# Fitting a nanobody to the helical face of ribosomal protein uL29

The surface this nanobody covered on uL29, an archaeal protein of the large ribosomal subunit, was mostly helical and rich in glutamate, with methionines in the adjoining loops and a scattering of basic and neutral side chains.

Target sequence: MKLQELREMDEKELAEKIEELKAELRQVVSEIGKGGMVENPMRKRELRKEIARAYTVLTEKRRQKK

Starting nanobody: EVQLVESGGGLVQPGGSLRLSCAASGFTFGGWRMSWVRQAPGKGLEWVATISQDGGTTDYVDSVQGRFTISRDNAKKSLYLQMNSLRAEDTAVYYCARIMGPYSGGGIPITKRGQGTLVTVSS

Predicted starting complex, target first:
């Protein structure tokens, strides 16, 4: 997800997005037992980076309210 | 406010085709996975298909695999479902849905859906 798209989200939508990304990360981690299907190992790394980026944007929005 | 408006439903003969559309507003459409779900008369919601944010990953319930194609146009904030080789069992109200998480199955984490569009497949 592009940084600009995250910045377009208001704080409520961004918090929902962070929860969605965390849910996806939990699912990707749990897919080890998915019948030997090859999962995308870069997806786990990408998700961790997206979550970190989304928290950075959320912190920016909260500081602007001060 | 989040709004999803489905259209394109109708009456069609078995073997026919329909293309459903969903117009989205009030949220960052390209930032969310989207799904089609359906509800046959007297039954619960059934997940039909899901598409990733950029459209690059799609998934379908087995009963529609190879017949239905989910797509999206993020510039137009629109979601689509091309339904080919329709069968009587595809008769349902079809809903466009914004979902939380990457699936699918009995636990559909829908955060918003529209009012639905009726598809009737009958001779």
């Amino acid at each position: 997800m592009k940084l600009q798209e995250l910045r377009e989200m208001d704080e409520k939508e961004l918090a929902e997005k962070i929860e969605e990304l965390k849910a996806e990360l939990r699912q990707v981690v749990s897919e080890i037992g998915k019948g030997g299907m090859v999962e995308n190992p870069m997806r786990k790394r990408e998700l961790r980076k997206e979550i970190a980026r989304a928290y950075t944007v959320l912190t920016e929005k909260r500081r602007q309210k001060k | 406010e989040v709004q999803l408006v489905e259209s394109g439903g109708g009456l069609v003969q078995p073997g026919g085709s329909l293309r459903l559309s969903c117009a989205a507003s009030g949220f960052t459409f390209g930032g969310w996975r989207m799904s089609w779900v359906r509800q046959a008369p007297g039954k619960g919601l059934e997940w039909v298909a899901t598409i990733s944010q950029d459209g690059g990953t799609t998934d379908y319930v087995d009963s529609v695999q190879g017949r239905f194609t989910i797509s999206r146009d993020n510039a137009k904030k629109s979601l689509y479902l091309q339904m080919n080789s329709l069968r009587a069992e595809d008769t349902a109200v079809y809903y466009c849905a914004r979902i939380m998480g990457p699936y699918s199955g009995g636990g559909i984490p829908i955060t918003k859906r529209g009012q639905g569009t009726l598809v009737t497949v009958s001779s």

All structures and binding effects described here were inferred by computation, and none was observed in an experiment. Residues are numbered sequentially along each chain, without an antibody numbering scheme. Each step mutated the parent sequence, meaning the best nanobody up to that point, and was compared with it.

## Step 1: arginine 33 to histidine

Changing arginine 33 to histidine in CDR1 ranked worse, and the starting sequence was kept. A long cation became a shorter, mostly neutral ring, but neither design could be placed reliably on the target, so no particular contact explained the drop.

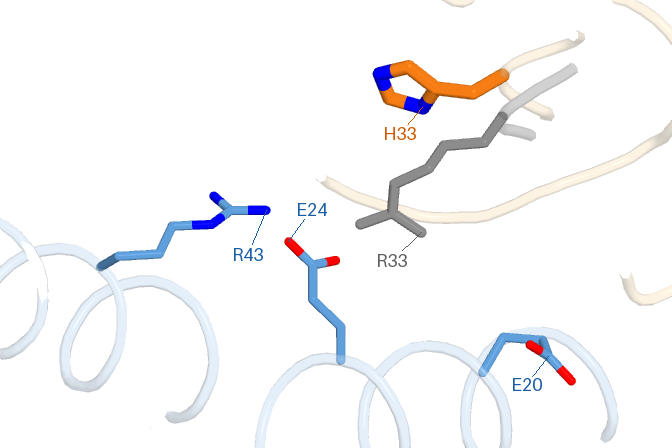
Arginine 33 to histidine, with the old side chain in gray, the new one in orange and target Glu20, Glu24 and Arg43 in blue. Here and below, any dashes link polar atoms that lie close in one sampled model; the text goes by what most predictions agree on, which may be fewer bonds.

## Step 2: glycine 31 to isoleucine

Mutating glycine 31 to isoleucine in CDR1 ranked lower and was dropped. A branched side chain adds bulk and restricts the backbone, though with no dependable pose for either design, the cause remained uncertain.

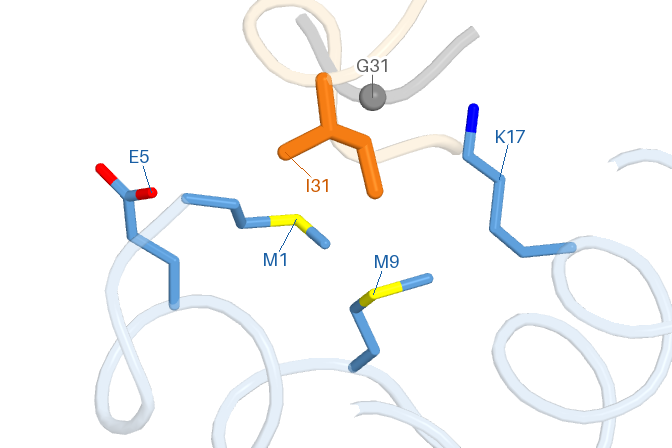
Glycine 31 to isoleucine, with target Met1, Glu5, Met9 and Lys17.

## Step 3: proline 102 to leucine

The CDR3 mutation of proline 102 to leucine ranked better and became the parent sequence. The nanobody now settled into a credible pose, with Leu102 lying against target Glu24 and Gln27 and its backbone hydrogen-bonded to Gln27. Leucine can cover the aliphatic stems of these polar residues, and removing proline frees the backbone and restores its amide hydrogen. Either effect may have helped the loop fit the helix.

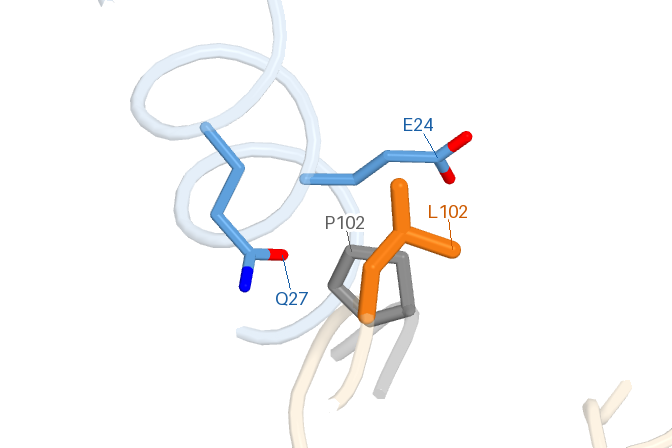
Proline 102 to leucine, with target Glu24 and Gln27.

## Step 4: tryptophan 32 to arginine

Changing tryptophan 32 to arginine in CDR1 ranked far worse. In the parent sequence, which was retained, Trp32 hydrogen-bonded to target Glu13 and rested against Glu13, Glu16, Lys17 and Glu20. The arginine variant had no reliable pose. Even amid glutamates, a positive charge apparently could not replace a broad, rigid ring.

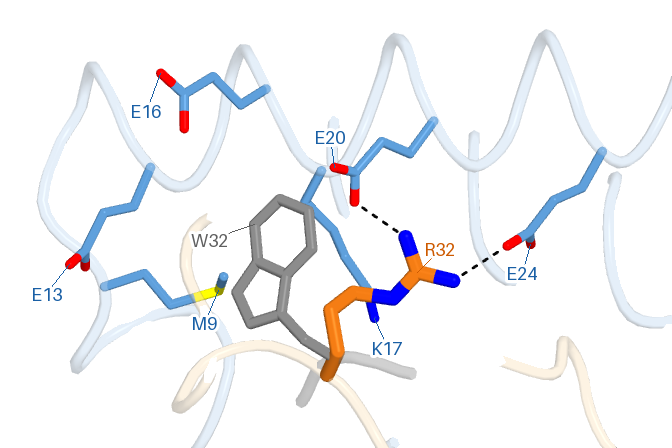
Tryptophan 32 to arginine, with target Met9, Glu13, Glu16, Lys17, Glu20 and Glu24.

## Step 5: tryptophan 32 to glutamine and isoleucine 99 to glutamine

Together, tryptophan 32 to glutamine and isoleucine 99 to glutamine ranked far lower and were discarded. The binding mode became undefined. Ile99, in CDR3, had only grazed target Glu20, so losing the well-seated Trp32 ring was the likelier cause, although this step did not separate the mutations.

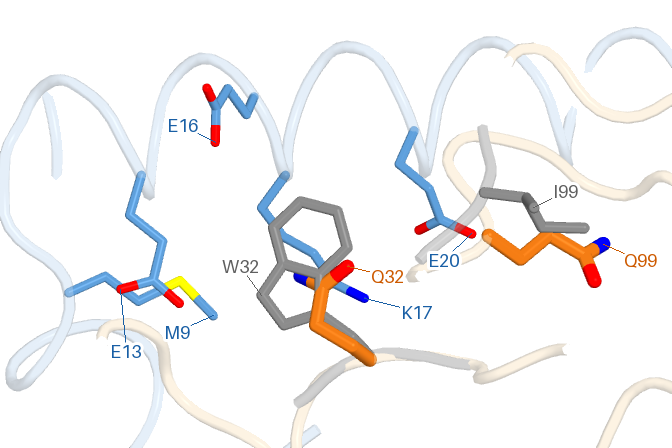
Tryptophan 32 to glutamine and isoleucine 99 to glutamine, laid onto the earlier pose, with target Met9, Glu13, Glu16, Lys17 and Glu20.

## Step 6: arginine 33 to asparagine

The design ranked worse on changing arginine 33 to asparagine, so arginine stayed. Arg33 had formed salt bridges with target Glu20 and Glu24, despite lying near the target's positive Arg43. Asparagine gave no trustworthy placement, plausibly because it lacked both the reach and the charge to engage those glutamates.

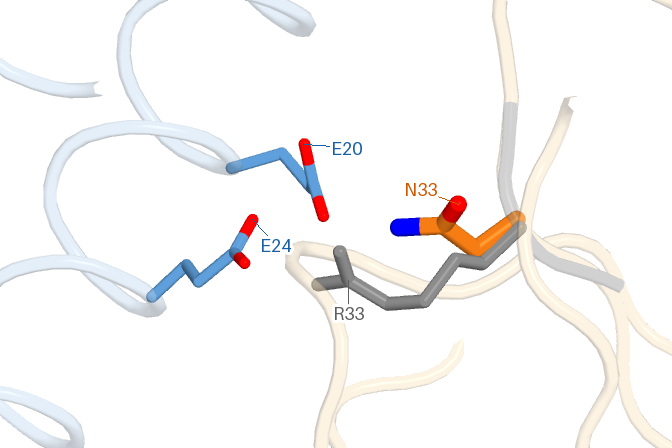
Arginine 33 to asparagine, laid onto the earlier pose, with target Glu20 and Glu24.

## Step 7: tryptophan 32 to valine

Mutating tryptophan 32 to valine ranked far worse and was not kept. The pose was again unresolved. Valine is hydrophobic, but its side chain cannot donate a hydrogen bond to target Glu13 and is too small to span the patch out to Glu20. Charged, polar and small apolar replacements had now all fared badly, suggesting a need for the indole's size and shape.

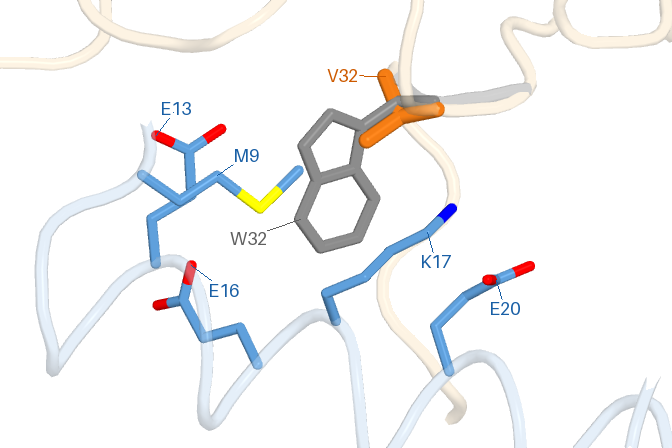
Tryptophan 32 to valine, laid onto the earlier pose, with target Met9, Glu13, Glu16, Lys17 and Glu20.

## Step 8: threonine 28 to asparagine and glycine 101 to alanine

Pairing threonine 28 to asparagine with glycine 101 to alanine ranked lower, leaving the parent sequence unchanged. In CDR1, Thr28 had leaned on target Met9 and hydrogen-bonded to Glu13 through backbone and side chain. In CDR3, Gly101 had skimmed target Glu20, Ala23, Glu24 and Gln27. The variant could not be positioned with confidence, perhaps through loss of the threonine's fit or crowding by the new methyl group.

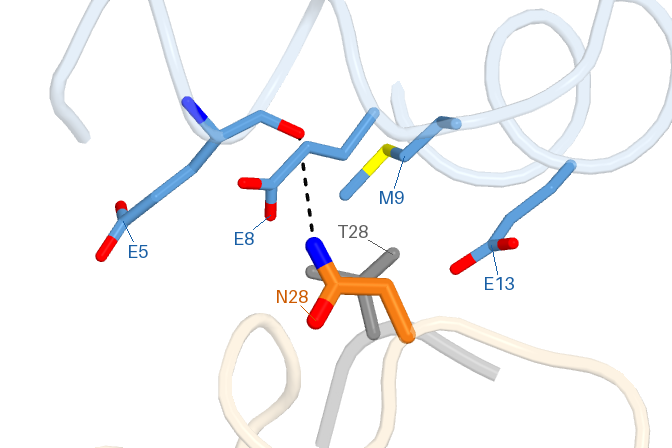
Threonine 28 to asparagine, with target Glu5, Glu8, Met9 and Glu13.

## Step 9: glycine 31 to arginine

Changing glycine 31 to arginine ranked far lower, and glycine was retained. The Gly31 backbone had hydrogen-bonded to target Lys17, whereas the variant found no convincing pose. Taken with the isoleucine result, this suggested that the position needed glycine's small size or flexibility. Repulsion from Lys17 may have added to the penalty.

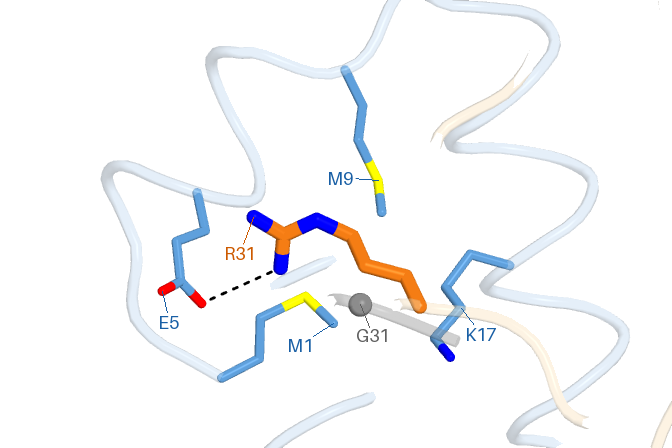
Glycine 31 to arginine, with target Met1, Glu5, Met9 and Lys17.

## Step 10: glycine 30 to serine and serine 104 to arginine

The combination of glycine 30 to serine and serine 104 to arginine ranked higher, and both were carried forward. In CDR1, a glancing contact with target Glu5 became a hydrogen bond from Ser30. In CDR3, Ser104 had only brushed target Gln27, while Arg104 reached Glu31 and formed a salt bridge. Each mutation gave a partner to a carboxylate at the edge of the site, so either or both could have produced the gain.

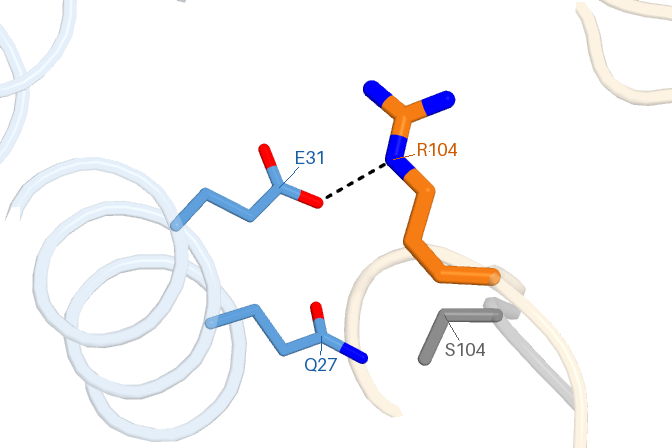
Serine 104 to arginine, with target Gln27 and Glu31.

## Step 11: serine 30 to aspartate and arginine 104 to lysine

Mutating serine 30 to aspartate and arginine 104 to lysine ranked worse, and neither was adopted. Asp30 put a negative charge beside target Glu5 in place of the hydrogen bond. Lys104 remained positive but lost the bridge to target Glu31 and held no lasting contact, perhaps because it lacked arginine's reach and forked head. Both changes were plausible liabilities.

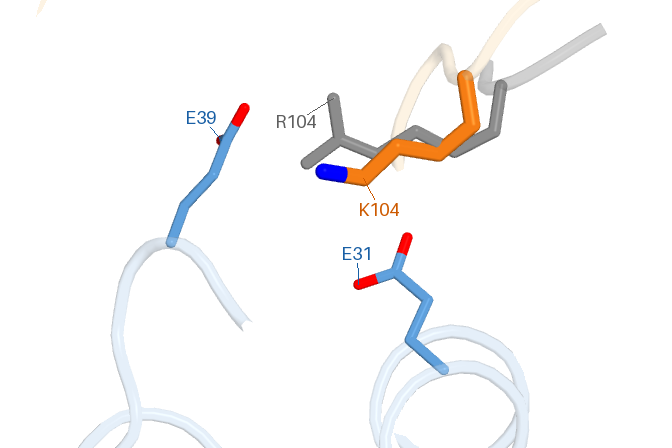
Arginine 104 to lysine, with target Glu31 and Glu39.

## Step 12: threonine 111 to aspartate

The CDR3 mutation of threonine 111 to aspartate ranked far better and entered the parent sequence. Neither residue made a persistent contact with the target, so the interface did not explain this large gain. An effect on the loop's own conformation was possible, but remained conjecture.

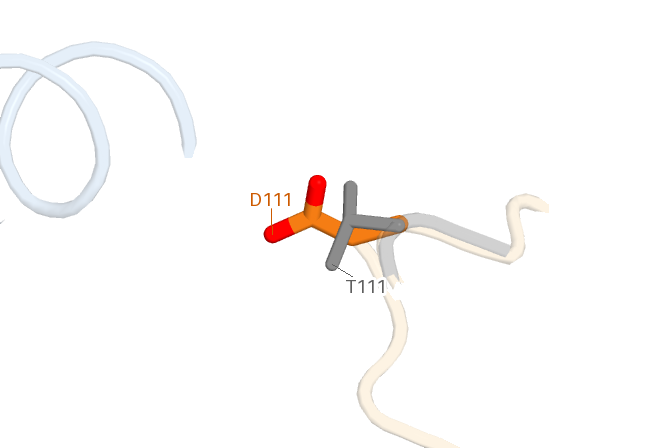
Threonine 111 to aspartate, with no target residue close enough to be drawn.

## Step 13: proline 109 to arginine

Changing proline 109 to arginine in CDR3 ranked lower and was set aside. Pro109 had not steadily engaged the target, whereas Arg109 approached the like charge of target Arg26. That repulsion, or the loss of proline's rigidity, may have outweighed the packing that binder Leu102 regained on target Glu24.

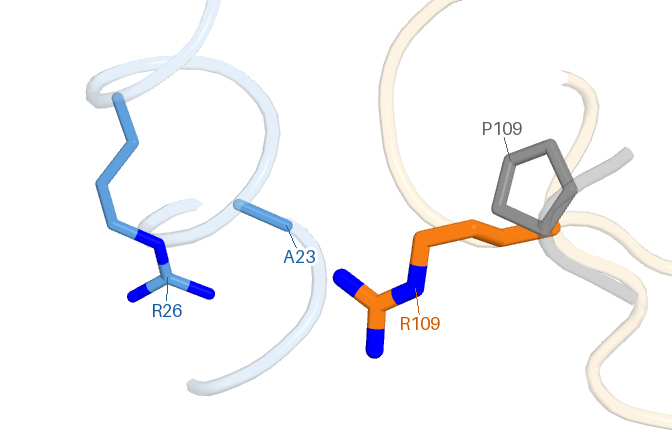
Proline 109 to arginine, with target Ala23 and Arg26.

## Step 14: arginine 33 to histidine

In this background, arginine 33 to histidine ranked about the same, and the parent sequence stood. His33 hydrogen-bonded to target Glu24, giving up the salt bridges to Glu20 and Glu24 but also the repulsion from target Arg43. Elsewhere, binder Gln53 gained a hydrogen bond to target Glu5, and binder Tyr103 settled against target Gln27. The nanobody lost its Leu102 backbone bond to Gln27 and its Arg104 bridge to target Glu31. These changes seemed to cancel, and the contrast with step 1 suggested that histidine's cost depended on the surrounding sequence.

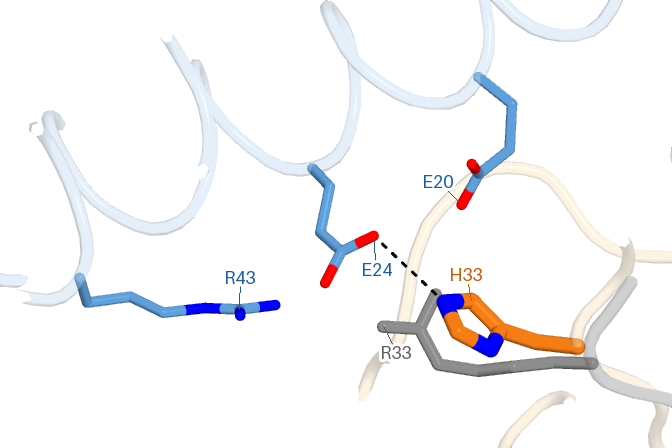
Arginine 33 to histidine, with target Glu20, Glu24 and Arg43.

## Step 15: arginine 98 to tyrosine and isoleucine 99 to tyrosine

With arginine 98 to tyrosine and isoleucine 99 to tyrosine in CDR3, the design ranked far worse and was rejected. Arg98 had formed a salt bridge with target Glu16, which Tyr98 scarcely reached, while Tyr99 packed against target Glu20 more fully than isoleucine had.

Other contacts shifted too. Binder Lys112 took up a bridge to Glu16, and binder Trp32 and Arg104 gained packing on target Met9 and Gln27, respectively. However, binder Met100 lost its packing on target Glu19, and the backbone bonds from binder Gly101 and Leu102 to target Glu20 and Gln27 disappeared. One or both rings probably unseated the middle of CDR3.

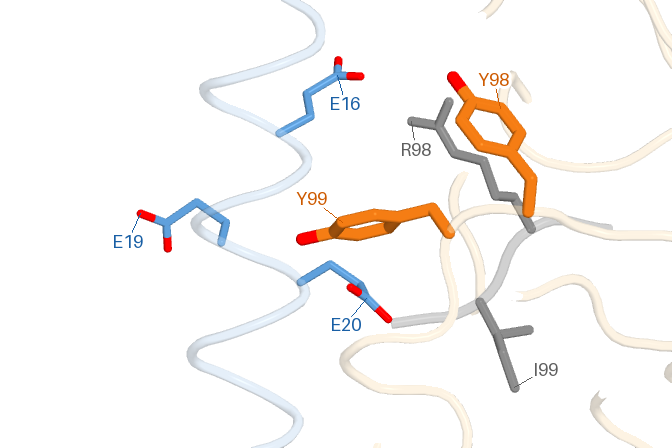
Arginine 98 to tyrosine and isoleucine 99 to tyrosine, with target Glu16, Glu19 and Glu20.

## Step 16: arginine 33 to histidine and threonine 58 to isoleucine

Combining arginine 33 to histidine with threonine 58 to isoleucine left the ranking essentially unchanged, and neither was kept. His33 again traded arginine's charge interactions for a hydrogen bond to target Glu24, while position 58 in CDR2 had no stable target contact before or after. Binder Gln53 packed against target Met1 and hydrogen-bonded to Glu5, and binder Leu102 packed against Glu24, possibly offsetting the lost bridge from binder Arg104 to target Glu31.

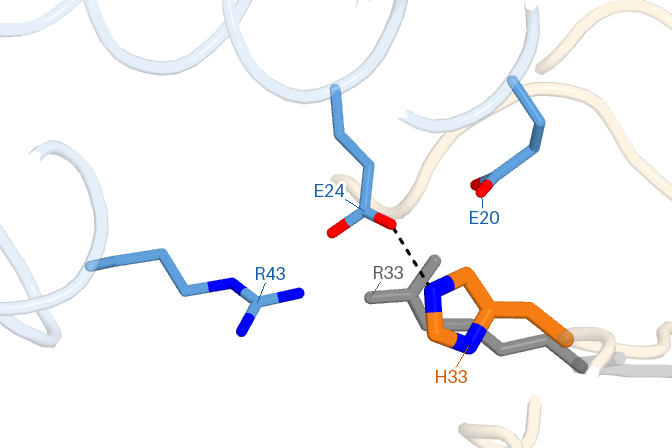
Arginine 33 to histidine, with target Glu20, Glu24 and Arg43.

## Step 17: threonine 58 to isoleucine and glycine 107 to arginine

The pair of threonine 58 to isoleucine and glycine 107 to arginine ranked about level with the parent sequence and did not replace it. Neither position held a target contact in either form. Binder Trp32 gained packing on target Met9 and Glu13, but neither this nor the extra positive charge in CDR3 brought an evident benefit.

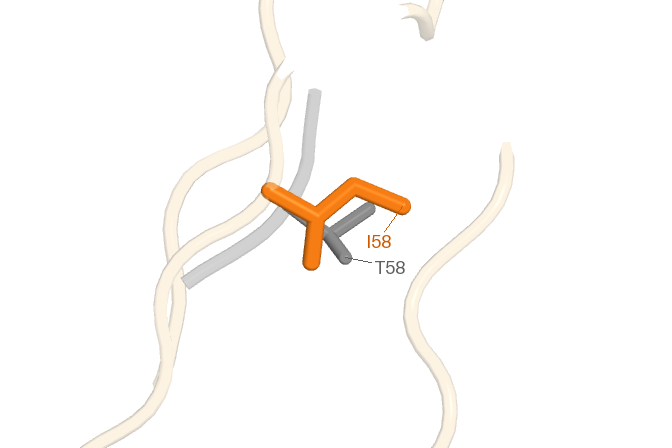
Threonine 58 to isoleucine, with no target residue close enough to be drawn.

## Step 18: threonine 28 to tryptophan

Mutating threonine 28 to tryptophan ranked far lower, so threonine remained. Thr28 had combined packing on target Met9 with hydrogen bonds to Glu13, and the variant had no dependable pose. As asparagine had hinted, this site seemed to suit a compact residue offering both a methyl and a hydroxyl group.

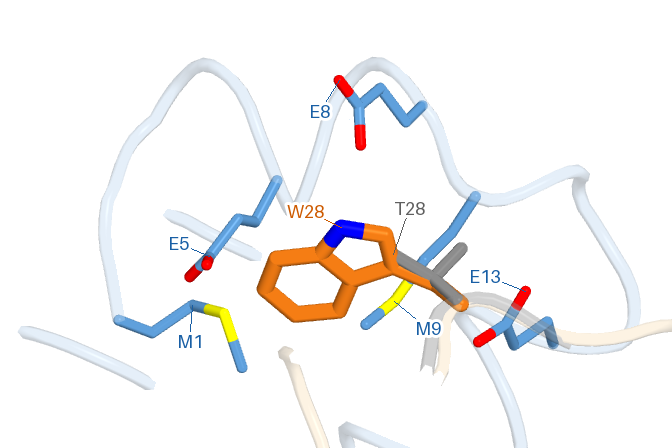
Threonine 28 to tryptophan, laid onto the earlier pose, with target Met1, Glu5, Glu8, Met9 and Glu13.

## The resulting design

The best design came from step 12 and carried proline 102 to leucine, glycine 30 to serine, serine 104 to arginine and threonine 111 to aspartate. It ranked far better than the start, and its interface was predicted with moderate confidence.

Final nanobody: EVQLVESGGGLVQPGGSLRLSCAASGFTFSGWRMSWVRQAPGKGLEWVATISQDGGTTDYVDSVQGRFTISRDNAKKSLYLQMNSLRAEDTAVYYCARIMGLYRGGGIPIDKRGQGTLVTVSS

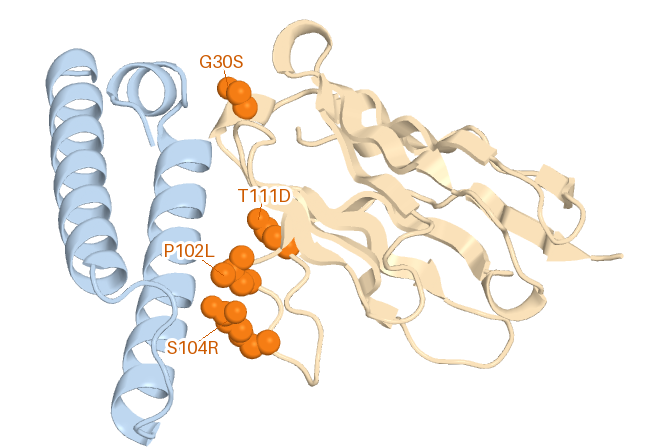
The whole final complex, with the target in pale blue, the nanobody in pale orange and the side chains that differ from the start as orange spheres.

## What this target wants from a binder

In CDR1, the predictions favored a close fit of shape: compact Thr28 against target Met9 and Glu13, Gly31 with its backbone bonded to target Lys17, and the broad Trp32 ring across target Glu13, Glu16, Lys17 and Glu20. A small neutral donor, Ser30, appeared to suit target Glu5. Binder Arg33 paired with target Glu20 and Glu24, although histidine served about as well in the later background.

In CDR3, they favored arginines placed to meet particular carboxylates, Arg98 at target Glu16 and Arg104 at target Glu31, though both were varied only alongside other mutations. Between them, binder Met100 covered target Glu19 and Glu20, while the backbones of binder Gly101 and Leu102 bonded to target Glu20 and Gln27. Leucine was preferred to proline at 102, and aspartate was strongly preferred to threonine at 111 for reasons the contacts did not reveal.

Predicted binding suffered when the nanobody lost Trp32, gained bulk at 28 or 31, or carried tyrosines at both 98 and 99. Designs that introduced a like charge beside target Glu5 or Arg26 also ranked lower. Acidic as this surface was, the predictions gave no support to adding positive charge without a glutamate positioned to receive it.